The target was a putative membrane protein from Micrococcaceae, or possibly one domain of it.

Target sequence: MIRFENSVNVDRDPSTVFNFVVNFETLPKYDRYVISAQRTSTGPIGVGSTWTHTRTQGPQKIVAPIKLTEFDPPRRFVMESRSGGFEVRSTMTFEPSGDRVTKVTEVLEMKTKGLTRLLEPMIKRQVPKQGAEVHKRLKEVIEAHPAS

Starting minibinder, 94 residues long: SAYAKRIIQEAKDALPYVIFVLAQVEEDPDDPGNAGQLRDMLGVLASLEKILKKLKAEIEENGGDPDDVVQISELLDLIASLQKRAKVNLAAAQ

The predicted pose of the binder on its target:
């Protein structure tokens, strides 16, 4: 199990930030490696909601599901995704950090299987770099919309 | 065999991540972390190469499924290509 943690402050209230992030159709707006993401379940977003997203991986595209496994608005959710020898769990928390400011913390846990375990040194170098970029962009995208 | 097919699939699962990281290195050639990443990448590729070459030899020696030999050969060609690219980038990063 490989674990990474990233935090960013977003100058918006927790409900606004939570609602943006938990709708995974917004992923392409702030993760430059996500080409598309579509809801695949029906009904209100909650535990068991699913999406499918397509990521670029160099010249290759990877299609992977997203499943919401914990949902505690506006404070916390957990998503899981699994593709090709990788299992990913993302725990997102949204804490008030002053008036209309939210501290967003992501704990990313990755599990590799079989020969993909050989990749762990590469993953340990790559994932923190990507996480920092994604979180910086998330802040920028949310703050570009009018405050509510 | 089931063992051979499993190892082939696991290599197919691992190599896309190597391709991705190499592309990232190529997009940001001045990143000071690139040399370490490329050395780790070359280690991964060497390990996969050794495993796949051993498996190929075992299948050929024991008369196993020729489709498995073809798939392993294709993976070894991909590994060789990635090793070349990684070495070029490592020389540039040092």
């Amino acid at each position: 199990m490989i674990r990474f943690e990233n935090s960013v402050n977003v100058d918006r209230d927790p409900s606004t930030v939570f609602n943006f992030v938990v709708n995974f159709e917004t992923l392409p707006k702030y993760d430059r490696y996500v080409i598309s993401a579509q809801r695949t379940s029906t009904g209100p977003i909650g535990v068991g909601s699913t999406w499918t997203h397509t990521r670029t991986q160099g010249p290759q595209k990877i299609v992977a599901p997203i499943k919401l496994t914990e949902f505690d608005p506006p404070r916390r959710f957990v998503m899981e995704s699994r593709s090709g020898g990788f299992e990913v769990r993302s725990t997102m928390t949204f804490e008030p950090s002053g008036d209309r400011v939210t501290k967003v913390t992501e704990v990313l846990e990755m599990k590799t299987k079989g020969l993909t375990r050989l990749l762990e040194p590469m993953i340990k170098r790559q994932v923190p770099k990507q996480g920092a970029e994604v979180h910086k962009r998330l802040k920028e995208v949310i703050e570009a919309h009018p405050a509510s | 065999s089931a063992y051979a097919k499993r190892i082939i699939q696991e290599a197919k699962d691992a190599l896309p991540y190597v391709i991705f990281v190499l592309a990232q290195v190529e997009e940001d050639p001045d990143d000071p972390g690139n040399a370490g990443q490329l050395r780790d990448m070359l280690g991964v590729l060497a390990s996969l190469e050794k495993i796949l070459k051993k498996l190929k030899a075992e299948i050929e020696e024991n008369g196993g499924d020729p489709d498995d030999v073809v798939q392993i050969s294709e993976l070894l060609d991909l590994i060789a290509s990635l090793q070349k690219r990684a070495k070029v980038n490592l020389a540039a990063a040092q």

The site on the target centred on a helical stretch that ran from hydrophobic L115, L118, L119 and M122 to polar R125, Q126, K129 and Q130. Beside it lay strands and loops bearing R32, Y33, Q57 to Q60 and G84 to F86. The binder met this surface with its first two helices and the loop between them. All structures and binding outcomes here were computer predictions, not measurements.

The first step changed the binder by E10L+D28P+G36A. E10 had rested against target G114 and L115 and hydrogen-bonded to the L115 backbone; D28 had no stable partner, and G36 grazed target R125. The variant was predicted to underperform the start by a wide margin. L10 kept the packing but could not form the hydrogen bond, and binder Y17 lost target F86 and Q126. Those losses, or a loop stiffened by proline, may have been responsible.

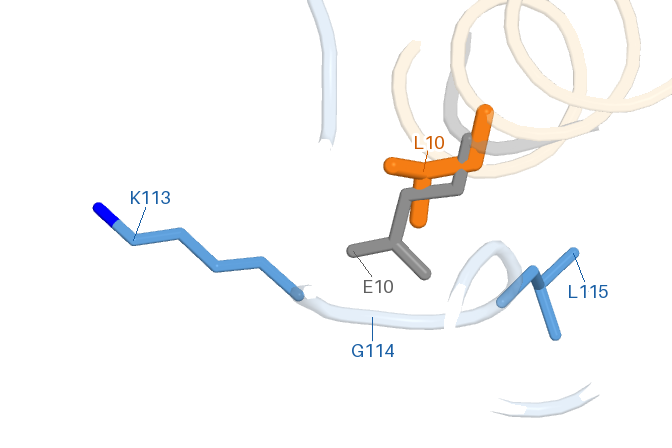
E10L near target K113, G114 and L115, with the old side chain gray, the new one orange and target residues blue. These views use one predicted model apiece and draw its polar contacts as dashes; some don't hold up in repeat predictions, and the text doesn't count them.

E10N+I19M+M41I altered the same glutamate, along with I19, which lay on target P59, and M41, on target M122. In the model this seemed to hurt binding. The shorter N10 made no backbone hydrogen bond, and M19 only brushed P59. I41 kept its contact, but binder Q37 came away from M122, suggesting that both helices had lost a polar anchor.

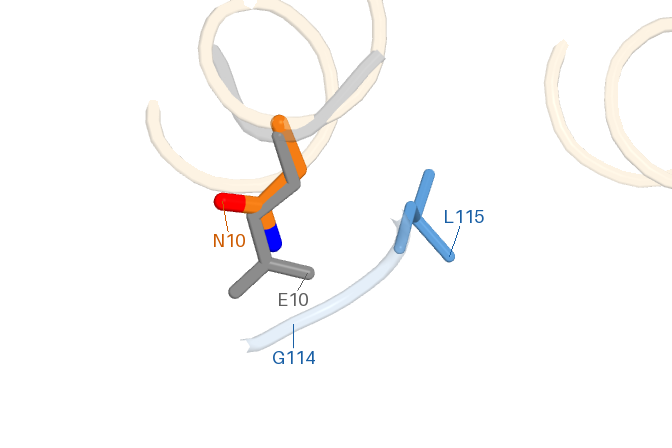
E10N beside target G114 and L115.

In D13N+V18I+I19T, the original residues had touched target G84, M122 and P59 respectively. The computed verdict was neutral, and the start was retained. N13 added target G85, I18 added target L119 and T19 stayed on P59, while binder Y17 lost M122. These small shifts may have cancelled out.

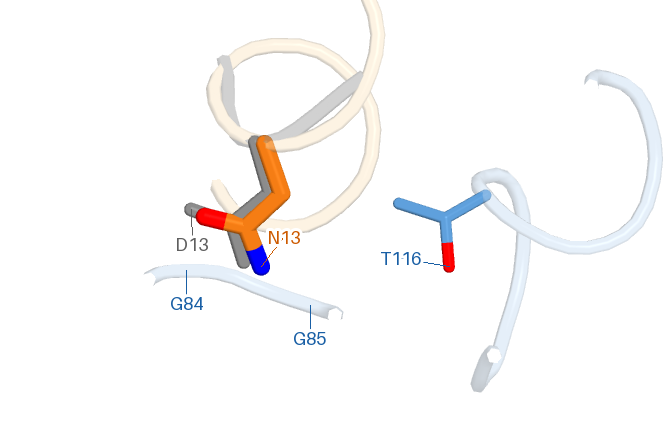
D13N with target G84, G85 and T116.

P16H+Y17D+F20N replaced a proline on target Q60 and two aromatic residues. Y17 had nestled among target F86, L119, M122, I123 and Q126, and F20 among target Y33, Q57, Q126 and Q130. This design was predicted to underperform the start. Although H16 also reached target I62, D17 kept only L119 and N20 only Q57. Small polar groups probably could not cover the surface that the rings had buried.

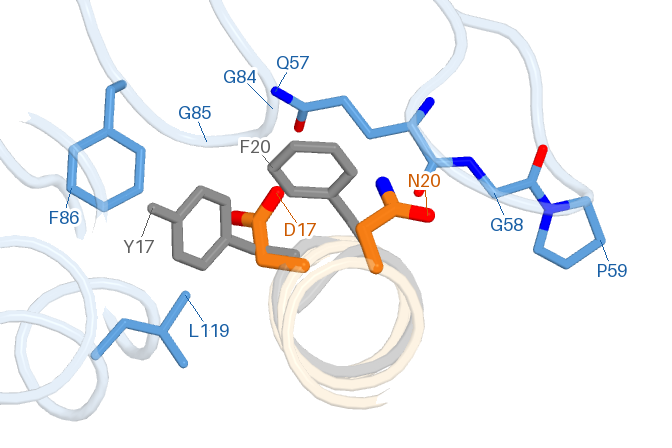
Y17D and F20N near target Q57, F86 and L119.

Next came A14R+Q37N+L48N. A14 had sat against target T116 and L119, and L48 against target L115 and L118. Q37 had touched target M122 and R125 and hydrogen-bonded to the M122 backbone. The changes seemed to hurt predicted binding severely. The binder could not be placed reliably, so its new contacts were unknown, but charged and polar groups were plausibly a poor match for the target's leucines.

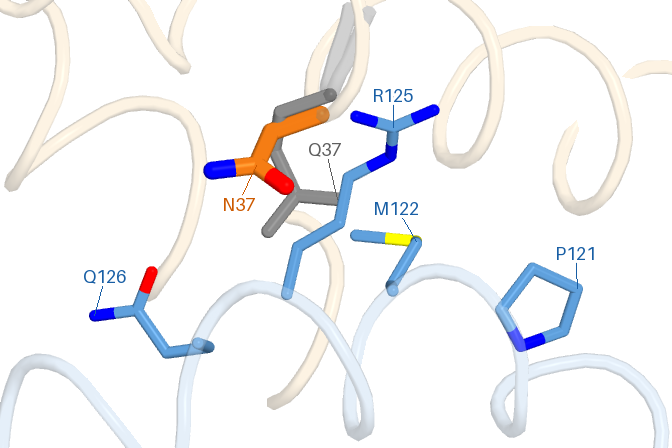
Q37N, laid onto the earlier design's pose, near target P121, M122, R125 and Q126.

E10M+A14V+Y17P changed three residues along the first helix that had met target L115, T116, L119 and their neighbours. The verdict was a large predicted loss. The binder shifted: M10 and V14 touched only L115, P17 met target F86, T116 and L119, and binder F20 left target Y33. Proline lacks the backbone NH that a helix normally uses, so it may have distorted the helix as well as removing the ring.

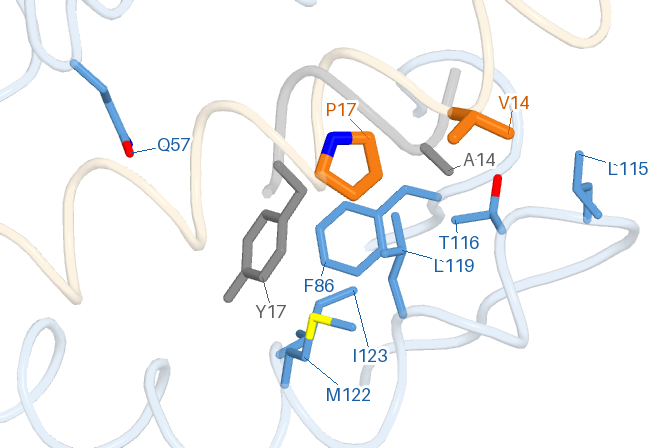
Y17P and A14V with target F86, L115, T116 and L119.

E10Y+G36K+Q37V replaced the side chains bonded to the target backbone at L115 and M122, plus the glycine near target R125. The variant was computed to fall far short of the start. Y10 and V37 still lay against the target, but both hydrogen bonds were gone, K36 found no lasting partner, and binder Y17 and V18 lost M122. Added hydrophobic surface apparently did not make up for the missing bonds.

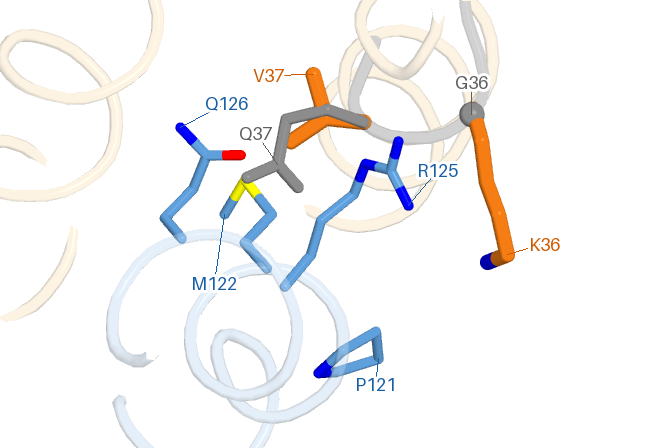
Q37V and G36K near target M122, R125 and Q126.

E10H+E27Q+S47Y involved the glutamate at target L115, another in a salt bridge with target R32, and a serine on target L118. Modelled binding seemed to suffer. H10 packed without the backbone bond, and neutral Q27 lost the salt bridge. Y47 stayed on L118 while binder L48 lost it, perhaps crowded out by the ring.

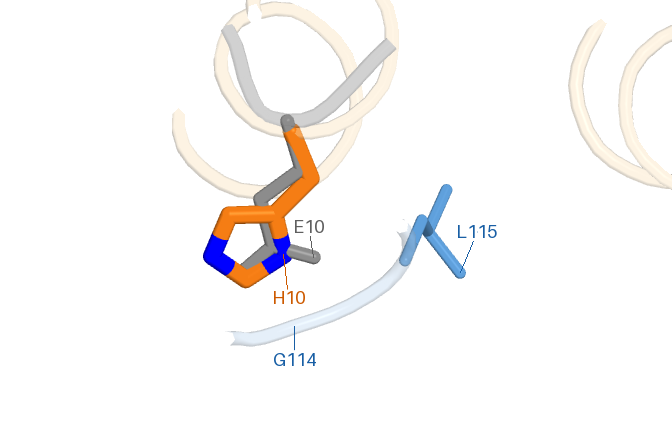
E10H beside target G114 and L115.

In P16A+V18I+G36A, the proline had rested on target Q60, the valine on target M122, and the glycine lightly on target R125. The verdict was a predicted gain, and all three changes were carried forward in the best design so far. The A16 backbone hydrogen-bonded to target Q57, I18 spanned target L119 and M122, and binder Q37 gained a hydrogen bond to R125. Alanine suits a helix better than proline or glycine, which may have helped, though no single change could be credited: V18I and G36A had each appeared earlier in sets that brought no gain.

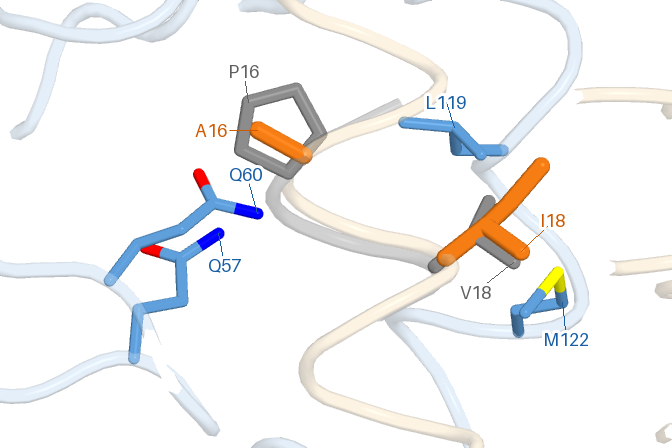
V18I and P16A with target Q57, Q60, L119 and M122.

On that new base, A14L+I18W+D31H enlarged the residues on target L119 and M122 and replaced an aspartate paired with target K129. The result was predicted to underperform the best design so far badly. L14 added target L115, W18 kept the isoleucine's partners, and H31 lost the salt bridge. The binder also moved, breaking the bond from A16 to target Q57, possibly because the extra bulk had too little room.

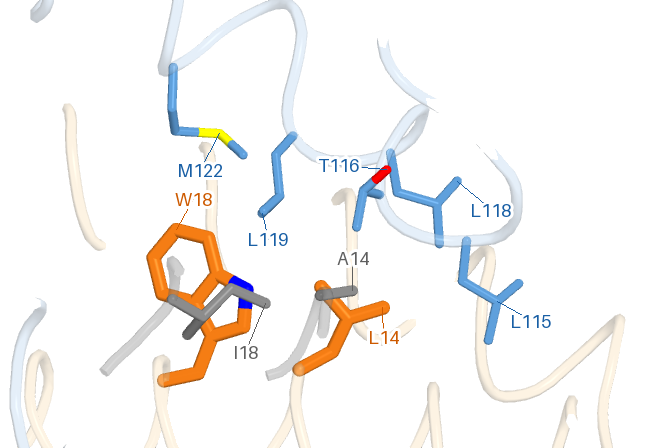
A14L and I18W against target L115, L119 and M122.

A2K+A23E+Q24N followed. A2 had made no stable contact, A23 had skimmed target G58, and Q24 had leaned on target Y33 and hydrogen-bonded to it. The set seemed to help predicted binding and was kept in the best design so far. N24 hydrogen-bonded to both Y33 and target Q126, while K2 and E23 added no contacts. Binder Y17 gained target Q57 and Q126, and A16 exchanged its Q57 bond for contact with target Q60. The bridging asparagine was a plausible cause, although it was never tested alone.

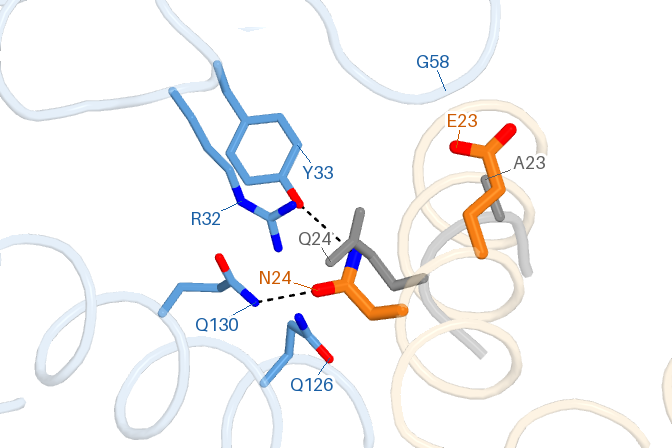
Q24N and A23E near target Y33, G58 and Q126.

V21I+N24T+E27R changed that asparagine, a valine on target M122 and Q126, and the glutamate paired with target R32. The computed verdict was a loss. I21 kept the valine's partners, but T24 made neither hydrogen bond and R27 merely grazed target Y33. Threonine was probably too short to bridge, and arginine put a like charge near R32.

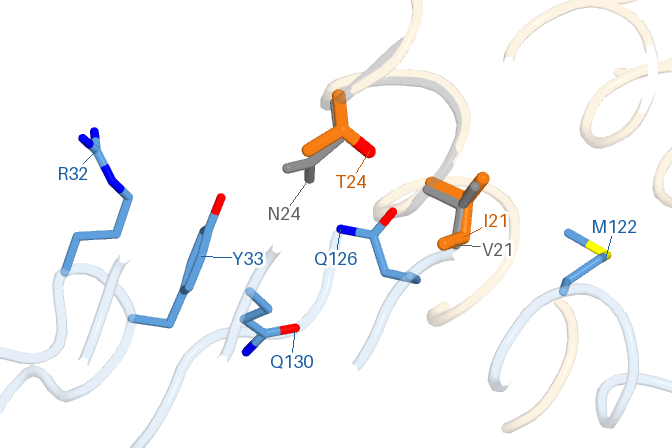
N24T and V21I with target Y33, M122 and Q126.

In I7Q+F20I+Q37M, I7 had brushed target L115, F20 had covered target Y33, Q57, Q126 and Q130, and Q37 had hydrogen-bonded to target M122 and R125. The variant was predicted to underperform the best design so far. Q7 remained peripheral, I20 no longer reached Q126 or Q130, and M37 packed without either bond. Lost reach and lost hydrogen bonding may both have contributed.

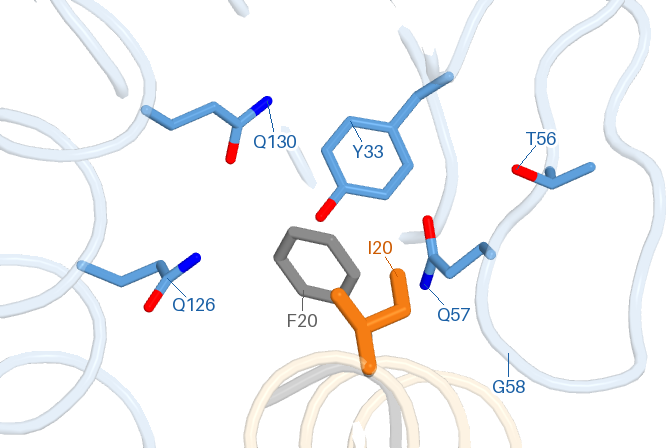
F20I among target Y33, Q57, Q126 and Q130.

A16K+I19T+F20H altered the same phenylalanine, with A16 on target P59 and Q60 and I19 on target G58 and P59. This seemed to hurt modelled binding. K16 kept only Q60 and T19 only P59. H20 retained target Y33 and Q57 and hydrogen-bonded to target Q130, but lost target Q126. The new bond apparently did not repay the thinner packing.

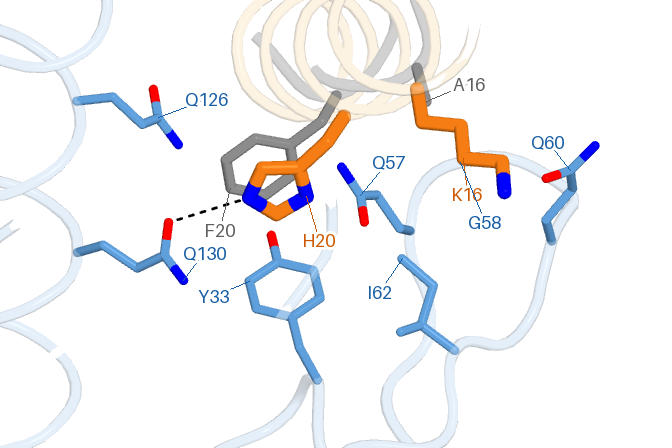
F20H and A16K near target Y33, Q57, Q60 and Q130.

A16N+Y17M+L48M replaced the alanine by target P59 and Q60, the tyrosine spanning target Q57, F86, L119, I123 and Q126, and the leucine on target L115 and L118. The verdict was a predicted loss. N16 lost P59, M17 lost I123 and Q126, and M48 scarcely reached L118. Since methionine is also hydrophobic, side-chain shape probably mattered too.

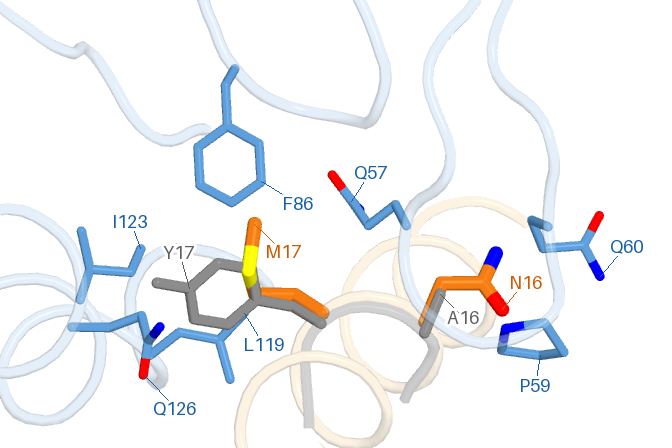
Y17M and A16N with target Q57, Q60, F86, L119 and I123.

In A11F+I19F+Q37H, A11 had grazed target L115, I19 had lain on target G58 and P59, and Q37 had bonded to target M122 and R125. The design was computed to trail the best so far. F11 settled on L115, F19 kept the loop contacts, and H37 preserved the M122 bond but not the one to R125. Binder L48 lost target L115 and L118, so the ring at position 11 may have displaced an existing contact.

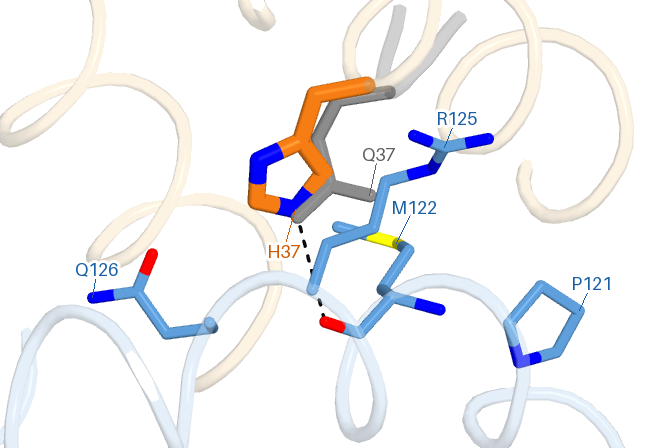
Q37H beside target M122, R125 and Q126.

A14E+A16E+I18Q changed the alanine on target L119, the alanine on target P59 and Q60, and the isoleucine across target L119 and M122. Predicted binding seemed to suffer greatly. No dependable arrangement of the complex emerged, so contacts could not explain the result. The cost of burying a carboxylate and an amide against hydrophobic side chains was a likely factor.

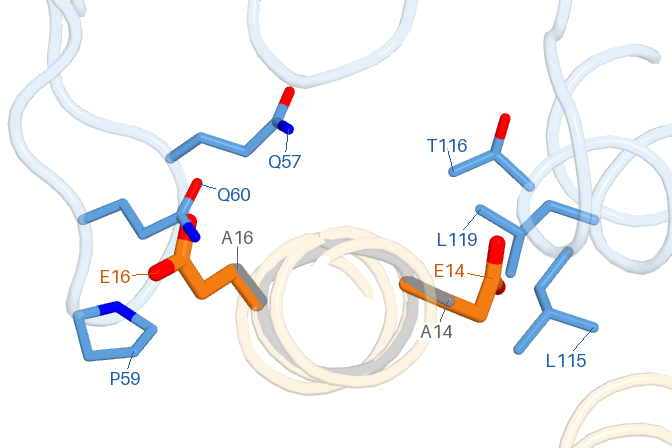
A16E and A14E, laid onto the earlier design's pose, near target P59, Q60 and L119.

A14L+A16F+F20V altered the same two alanines and the ring lying among target Y33, Q57, Q126 and Q130. The computed verdict was a loss. L14 added target L115 and L118, and F16 added Q57, but V20 kept only Y33 and Q57. Binder Y17 and N24 also stopped packing against Q126. Extra contact elsewhere apparently could not offset the loosening around that glutamine.

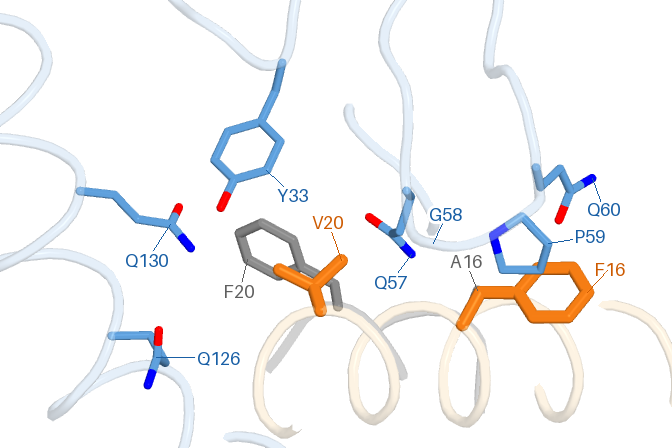
F20V and A16F with target Y33, Q57, P59, Q60 and Q126.

The best design overall came from the eleventh step. It carried A2K+P16A+V18I+A23E+Q24N+G36A and was predicted to bind far better than the start, with a confidently modelled interface.

Final sequence: SKYAKRIIQEAKDALAYIIFVLENVEEDPDDPGNAAQLRDMLGVLASLEKILKKLKAEIEENGGDPDDVVQISELLDLIASLQKRAKVNLAAAQ

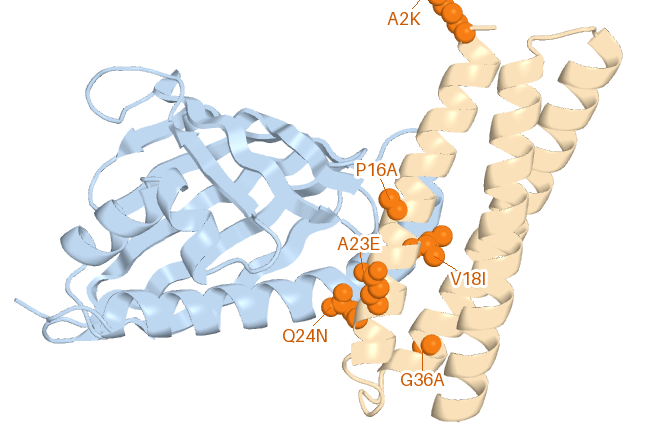
The final complex, with the target pale blue, the binder pale orange and side chains that differ from the start as orange spheres.

Because changes always came in groups, the preferences of single positions remained inferences. The predictions favored an aromatic centre on the binder, with Y17 against target F86, L119 and I123 and F20 reaching from target Y33 to Q130. Around it they favored compact hydrophobic residues: alanine at 14 and 16, with I18, V21 and L48 along the target's leucines and M122, supported by M41 and V44. They also favored polar anchors of suitable length, namely E10 and Q37 bonded to the target backbone and N24 between target Y33 and Q126. At the rim, acidic E27 paired with target R32, D28 and D31 with target K129, and D40 with target R125.

The predictions disfavored sets that shrank either aromatic residue, removed an anchor or salt bridge, or put proline at 17. They likewise went against added bulk at 14, tryptophan at 18, and charged or polar side chains at 14, 18 or 48, facing the target's hydrophobic patch.